# Designing a minibinder against a fly lipid-recognition protein

Our target today is an MD-2-related lipid-recognition domain-containing protein from the fly *Sophophora*, possibly one domain of a longer chain. Proteins of this family are known for binding lipids.

Target sequence: MWTNNFKLLLSLLFLLPFVKALGNEKTWTYTLVDITVTSSDESKVKAEARIERMGRGEFGLSGQIVLGVLVPPSIDVEVLTYRSADSGQTYKLQPYGVQRQGIYNALNNFYKNIIMESAKDCSNLPQFEGNLTEIGPDTYNFEKCQVKTDSFPQYMPEGFLKIVMLSYGEVEVKCEIIVNIEKKTF

The binder is a minibinder of 66 residues, and this is where it begins.

Starting design: MKLFGEDFSIIIDEDGKIYFQDNETKEIAEWLGMSVLKERFTEEELIEALKEFAEFMGEKLVEVDF

Modelled complex:
């Protein structure tokens, strides 16, 4: 008799964390709209990317990055964000991004914290602990990768977000990604 | 710098890193791992842009604390 009541209570307690987790879910989802990549010197960095369908309205990023050289620490990177509330007709620069900084600093902070886990099971993109001090020459392939949003805020502005990743220095790379952010419906 | 809304607040640290704080739970989340683009925005432009940003999320920022 006592053990039956205890087992019932344990079952109910197991459900409480599940209910709380549902209450903390993101209010938004995203879809991939477009991606373009260019390089000023394909003998040093060649990159291609495309959007691939994963099923049930989901999309992922697939492509290849070929590093023909050891990447010099003198390369700077910057990430700019633009938002459109009119489905991509006009874009306005947003106050947030990744300030221009050395590429290894960006890899050890932005890449490591935002991208690396999402890339783990869909690519051979770098996986590391501690500080990365050297990358390349190498060939990286990624297939149907999606950004995991677990660490992102619960709220996001709806609309198109254009993310422009730029490199400066010996090789100038430009990657533009457009996503559509939508509020979840019941 | 802190911009106060009804449901959440936006916090900008000394390095320009952007955080969201839930006003009830006080939990803090990073904004996409991103920071303020200080080289592209004046402080006045930044405050205006952050207010517009919050309004897109249905939040009216009511106070700024420097």

Keep one thing in mind throughout: the structures and the binding outcomes here all come out of a model, and none has been measured.

The starting design meets the target through a long loop and a helix. In the loop, the binder's Leu37 sits against the target's Leu80, Pro95, Tyr96, Gly97 and Gln99, and its backbone hydrogen-bonds with that of Pro95. Nearby, the binder's Phe41 covers the target's Leu93, Gln94 and Pro95, while Arg40 forms a salt bridge with Glu78. Trp31 and Leu32 reach a second target loop, around Phe152, Pro153 and Met156. On the helix, Glu52 pairs with the target's Lys92, and Phe53, Phe56 and Met57 all meet Pro157.

Each round changes two binder residues at once, so credit is often shared. Try guessing each outcome from the substitutions alone.

## Round 1: Leu37Ser and Phe41Ile

Leu37Ser with Phe41Ile, applied to this binder, is predicted to yield a much looser binder of the target. The starting design stays the current lead. Before the change, both side chains cover the target's Pro95, with Leu37 also reaching Leu80 and Tyr96. Afterwards the model settles on no reliable pose, so there are no new contacts to read. A likely factor is that serine is small and polar where leucine offered grease, though the two substitutions can't be separated.

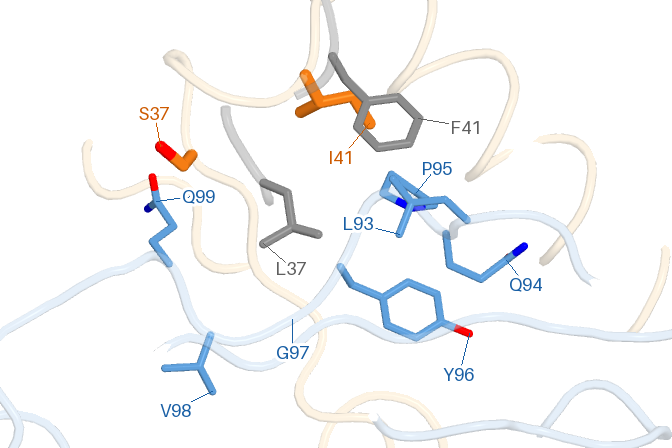
Close-up of Leu37Ser and Phe41Ile laid onto the earlier design's pose, old side chains gray, new ones orange, and target residues including Leu93, Pro95, Tyr96 and Gln99 blue. Throughout, dashed lines are the polar contacts of just the one model drawn; the description keeps to bonds found in a majority of the models.

## Round 2: Leu37Trp and Phe41Tyr

If Leu37Trp and Phe41Tyr are applied to the binder, the model expects binding to go down, and by a lot. The lead is unchanged. These are the same two loop positions, now carrying larger or more polar aromatics against the target's Pro95 and its neighbors. Again no dependable pose emerges. Perhaps tryptophan is too bulky for the place leucine fills, but the pair is tested only together.

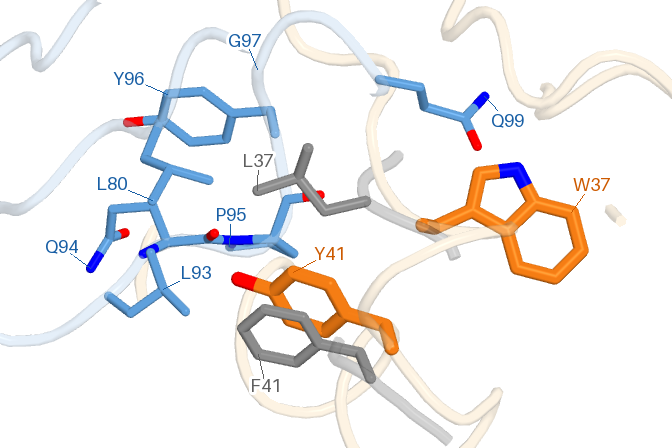
Close-up of Leu37Trp and Phe41Tyr laid onto the earlier design's pose, with the target's Leu80, Leu93, Pro95, Tyr96 and Gln99 among the residues drawn.

## Round 3: Phe41Met and Glu52Ile

Taken on its own, the Phe41Met and Glu52Ile variant may well bind the target far less tightly than the current lead, according to the prediction. It is set aside. In the lead, Phe41 lies over the target's Leu93, Gln94 and Pro95, and helix residue Glu52 holds a salt bridge with the target's Lys92. The variant's pose is too uncertain to read. Isoleucine has no charge to offer Lys92, which probably hurts, but methionine at 41 may share the blame.

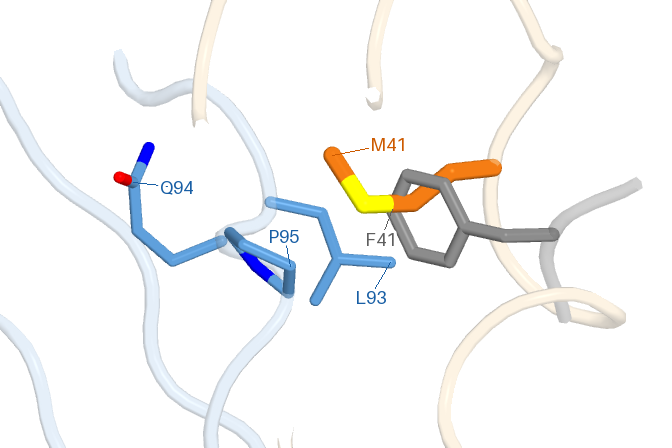
Close-up of Phe41Met with the target's Leu93, Gln94 and Pro95.

## Round 4: Glu30Pro and Phe56Asp

The predicted interaction between the target and the Glu30Pro and Phe56Asp variant benefits, so this becomes the current lead. Residue 30 lies at the edge, lightly grazing the target's Ser151, Phe152 and Pro153 both before and after. Helix residue 56 changes more. Phenylalanine rests on the target's Arg83 and Pro157; aspartate keeps to Arg83 and adds a salt bridge. Opposite charges plausibly suit each other here, though proline at 30 could contribute too.

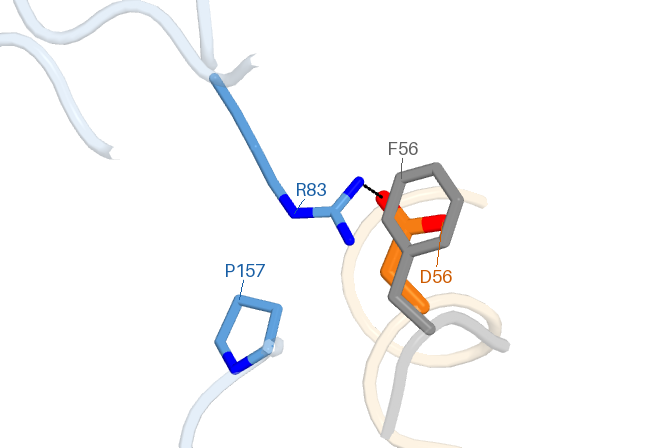
Close-up of Phe56Asp with the target's Arg83 and Pro157.

## Round 5: Phe20Tyr and Glu39Asp

Carrying Phe20Tyr and Glu39Asp, the modelled complex with the target appears more stable than the current lead, and it takes over as lead. On a binder strand, residue 20 stays against the target's Pro153, and the tyrosine side chain adds a hydrogen bond to the backbone of Gln154. Residue 39, in the loop, goes from a faint touch on the target's Arg100 to no steady contact. The new hydrogen bond may help, but nothing here isolates it.

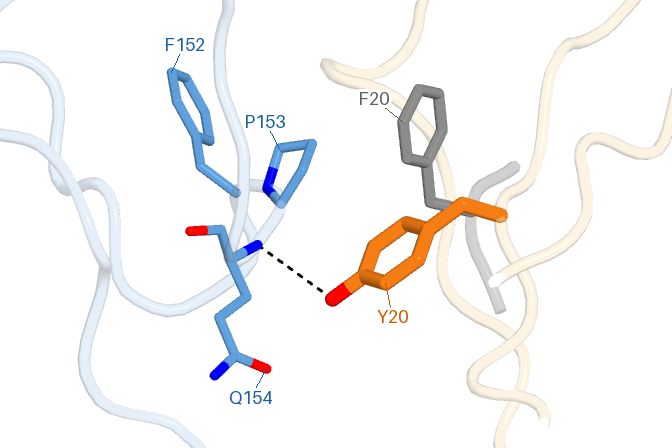
Close-up of Phe20Tyr with the target's Phe152, Pro153 and Gln154.

## Round 6: Leu32Glu and Arg40Val

Leu32Glu with Arg40Val, applied to this binder, yields what the model predicts is a far looser binder of the target. The lead stands. Leu32 has been sitting against the target's Phe152, Pro153 and Met156; glutamate leaves all three and finds Ser151 instead. Meanwhile Val40 gives up Arg40's salt bridge with the target's Glu78 and only grazes Leu93. A charged side chain is probably a poor partner for that greasy patch, and the lost salt bridge may add to the damage.

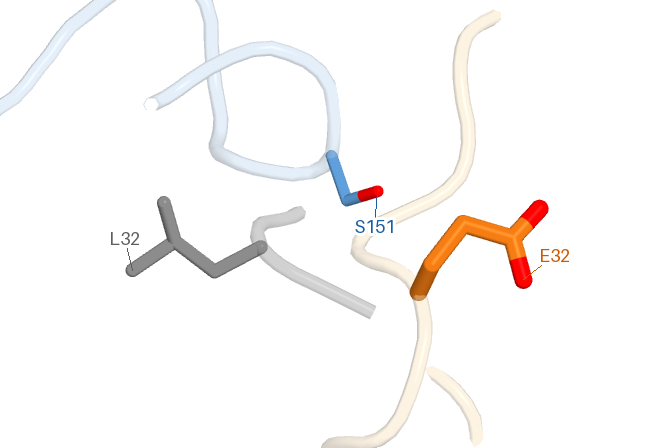
Close-up of Leu32Glu, the old binder laid onto the new pose, with the target's Ser151.

## Round 7: Lys38Arg and Arg40Ser

If Lys38Arg and Arg40Ser are applied to the binder, predicted binding will stay roughly flat. The lead is kept. Residue 38 makes a light touch on the target's Gln99 either way. Ser40, however, loses the salt bridge with the target's Glu78 and the contact with Leu80. That the prediction holds up suggests this salt bridge is not indispensable, at least beside Arg38. Contacts gained elsewhere, such as Trp31 against the target's Pro157, may compensate.

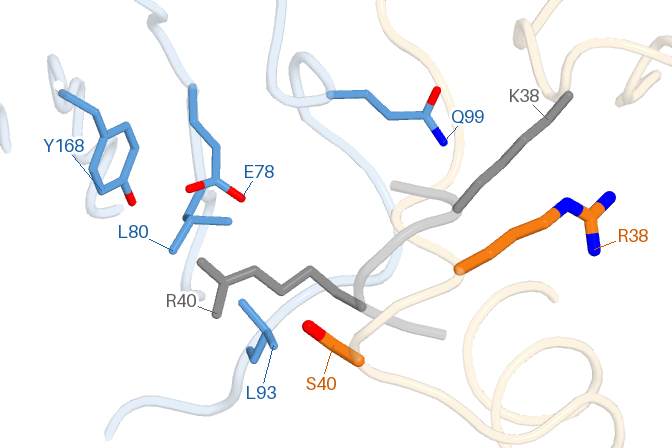
Close-up of Arg40Ser and Lys38Arg with the target's Glu78, Leu80, Leu93, Gln99 and Tyr168.

## Round 8: Phe41Ile and Phe53Tyr

Taken on its own, the Phe41Ile and Phe53Tyr variant may well bind the target less tightly than the current lead, the model suggests. It goes no further. Ile41 still meets the target's Pro95 but loses Leu93 and Gln94, as one might expect from a smaller side chain. On the helix, Tyr53 gains a hydrogen bond to the backbone of the target's Tyr155 and keeps Pro157, yet gives up Tyr96. The two effects remain entangled.

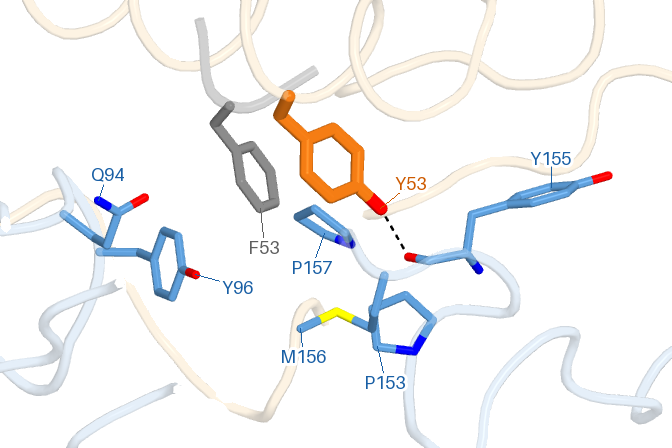
Close-up of Phe53Tyr with the target's Gln94, Tyr96, Pro153, Tyr155, Met156 and Pro157.

## Round 9: Asp22Glu and Lys38Ile

The interaction between the target and the Asp22Glu and Lys38Ile variant suffers in the prediction, so the lead remains. Glu22 still makes only slight contact, with the target's Gln154 and now Tyr155. Ile38 gains a hydrogen bond from its backbone to the target's Gln99, while the one from the binder's Asp15 to that same residue disappears. Leu46 also leaves the target's Pro95. These mixed gains and losses don't clearly explain the result.

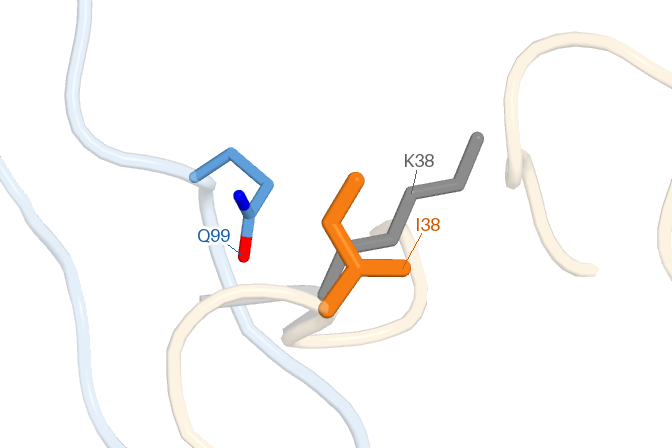
Close-up of Lys38Ile with the target's Gln99.

## Round 10: Tyr20Ile and Trp31Phe

Carrying Tyr20Ile and Trp31Phe, the complex with the target is predicted to be more stable than the current lead, and it becomes the new one. Ile20 keeps the target's Pro153 but drops the hydrogen bond to Gln154, so that bond is evidently not essential to a good prediction. Phe31 stays on the target's Tyr96 and Met156 and trades Pro153 for Pro157. A smaller, wholly nonpolar ring may suit this greasy spot, but position 20 changes too.

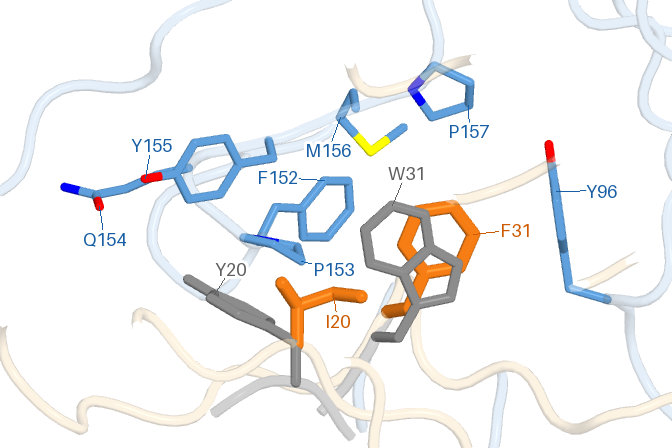
Close-up of Trp31Phe and Tyr20Ile with the target's Tyr96, Phe152, Pro153, Gln154, Tyr155, Met156 and Pro157.

## Round 11: Ile20Val and Phe53Tyr

Ile20Val with Phe53Tyr, applied to this binder, yields a much looser binder of the target by prediction. The lead holds. Val20 remains against the target's Pro153. Tyr53 again gains a hydrogen bond to the backbone of the target's Tyr155 and again loses Tyr96, while the binder's Leu50 comes away from Pro95. The added polar hydroxyl may fit poorly where phenylalanine sat, though the contacts hardly account for so large a drop.

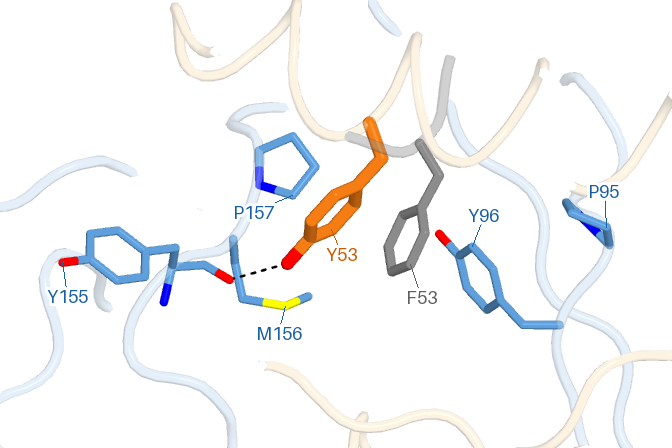
Close-up of Phe53Tyr with the target's Pro95, Tyr96, Tyr155, Met156 and Pro157.

## Round 12: Phe8Leu and Glu27Ala

If Phe8Leu and Glu27Ala are applied to the binder, binding is expected to stay about flat. The lead is not replaced. Strand residue 8 rests on the target's Tyr155 as phenylalanine and still does as leucine. Residue 27 has no steady target contact in either form. One nonpolar side chain seems able to stand in for another at position 8.

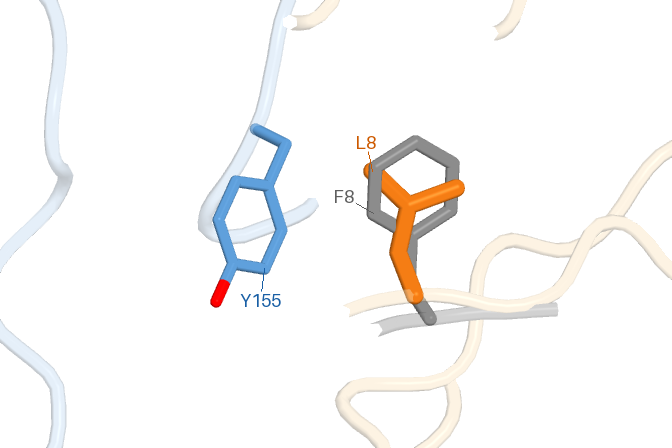
Close-up of Phe8Leu with the target's Tyr155.

## Round 13: Phe8Ser and Leu37Pro

Taken on its own, the Phe8Ser and Leu37Pro variant may well bind the target less tightly than the current lead, as modelled. It is dropped. Ser8 loses the target's Tyr155 altogether. Pro37 holds on to the target's Pro95 and Tyr96 but gives up Leu80, Gly97, Gln99 and the backbone hydrogen bond with Pro95. Proline's backbone has no hydrogen to donate, which may matter there, but the serine could also cost something.

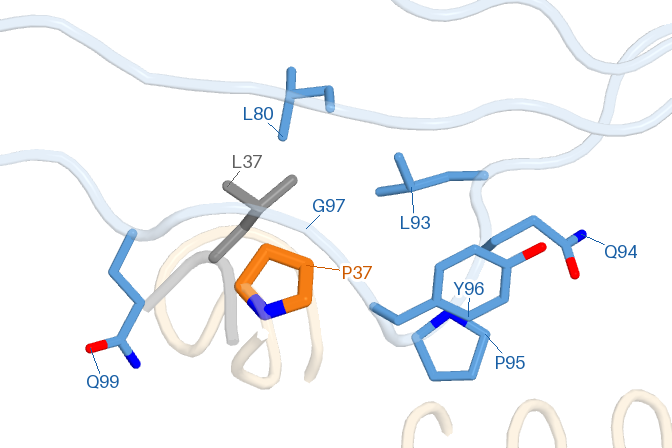
Close-up of Leu37Pro with the target's Leu80, Leu93, Gln94, Pro95, Tyr96, Gly97 and Gln99.

## Round 14: Leu37Ser and Phe41Val

The interaction between the target and the Leu37Ser and Phe41Val variant suffers badly in the prediction. The lead stays put. This time there is a pose to inspect: Ser37 only skims the target's Pro95 and Gln99, and Val41 has no steady contact at all. Two smaller side chains probably leave the region around Pro95 poorly covered, and the binder's Leu50 loses that proline as well.

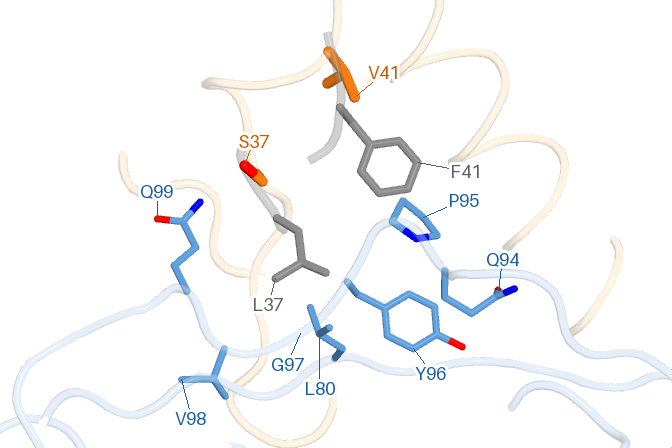
Close-up of Leu37Ser and Phe41Val with the target's Leu80, Gln94, Pro95, Tyr96, Gly97, Val98 and Gln99.

## Round 15: Phe31Tyr and Phe41Leu

Carrying Phe31Tyr and Phe41Leu, the predicted complex with the target appears far less stable than the current lead, which therefore remains. Tyr31 gains a hydrogen bond with the target's Tyr96 and touches Pro153, but loses Pro157. Leu41 keeps the target's Pro95 and lets go of Leu93 and Gln94. The smaller side chain at 41 likely covers too little, and the new hydrogen bond evidently doesn't make up the difference.

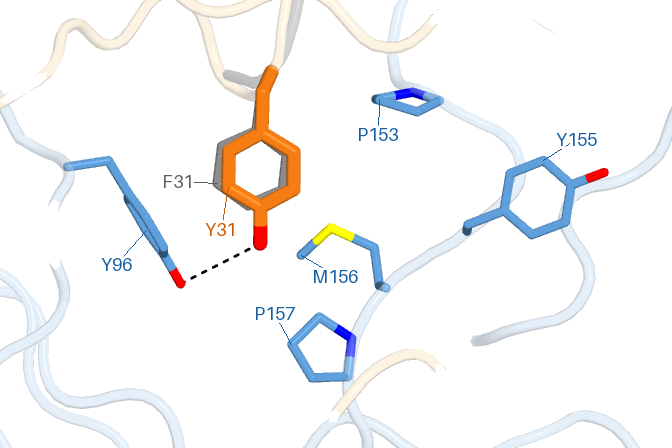
Close-up of Phe31Tyr with the target's Tyr96, Pro153, Tyr155, Met156 and Pro157.

## Round 16: Ile20Val and Arg40Leu

Ile20Val with Arg40Leu, applied to this binder, yields a looser binder of the target in the model's estimate. The lead is retained. Val20 stays on the target's Pro153, as it did before. Leu40 loses the salt bridge with the target's Glu78 and keeps only slight contact with Leu80 and Leu93. An uncharged, greasy side chain has nothing to offer Glu78, a plausible part of the loss.

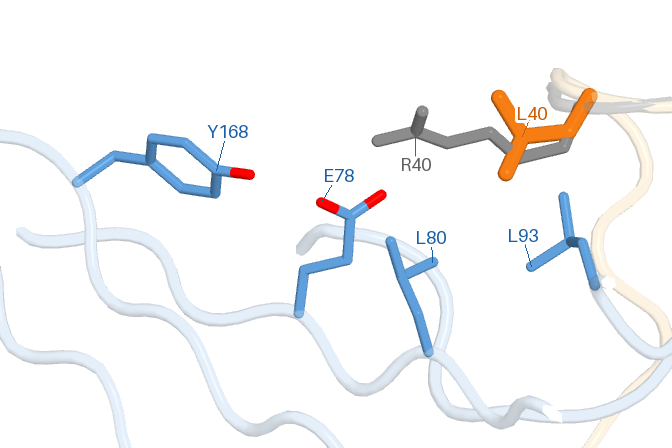
Close-up of Arg40Leu with the target's Glu78, Leu80, Leu93 and Tyr168.

## Round 17: Asp22Ser and Phe31Met

If Asp22Ser and Phe31Met are applied to the binder, binding will go down, the model predicts. The lead is untouched. In that lead, Asp22 hydrogen-bonds with the target's Tyr155; Ser22 merely brushes Gln154. Met31 still meets the target's Tyr96 and Met156 but loses Pro157, and it has no aromatic ring. Either loss could matter, and this round can't say which matters more.

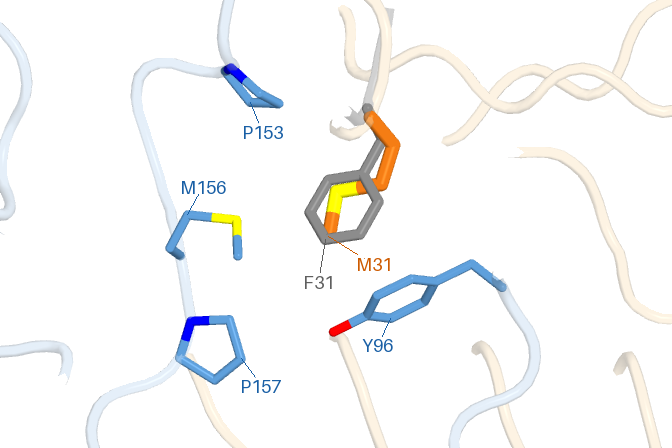
Close-up of Phe31Met with the target's Tyr96, Pro153, Met156 and Pro157.

## Where the design ends up

The best design is the one from round 10. It carries Phe20Ile, Glu30Pro, Trp31Phe, Glu39Asp and Phe56Asp relative to the start, and it is predicted to bind far better than the starting design.

Final design: MKLFGEDFSIIIDEDGKIYIQDNETKEIAPFLGMSVLKDRFTEEELIEALKEFAEDMGEKLVEVDF

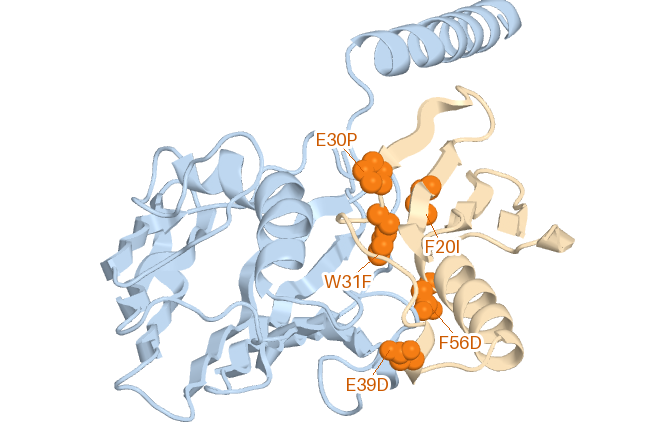
The whole final complex, target pale blue and binder pale orange, with the side chains that differ from the start shown as orange spheres.

## What this target wants from a binder

The predictions favor a greasy center around the target's Pro95 and Tyr96. Leucine at binder position 37 and phenylalanine at 41 are the choices to keep: every replacement tried at either lowers the prediction, though always alongside a second change. Avoid small or polar side chains there, and don't assume a bigger ring will help.

Toward the target's Met156 and Pro157, phenylalanine is favored at positions 31 and 53. Tyrosine fares worse at both, even with new hydrogen bonds, but never as a lone substitution. Position 32 appears to want a nonpolar side chain, and position 8 seems to accept leucine as well as phenylalanine. At 20, isoleucine sits in the best design, and the tyrosine's hydrogen bond proves dispensable.

Around that core, charge should be matched. Aspartate at 56 faces the target's Arg83, and glutamate at 52 faces Lys92; both look worth keeping, with the usual doubt about paired changes. Arginine at 40 pairs with Glu78, yet serine holds level there beside Arg38, so treat that salt bridge as useful rather than essential. Aspartate at 22 also seems a sensible choice to keep. The broader lesson is that an added hydrogen bond doesn't reliably repay lost nonpolar contact.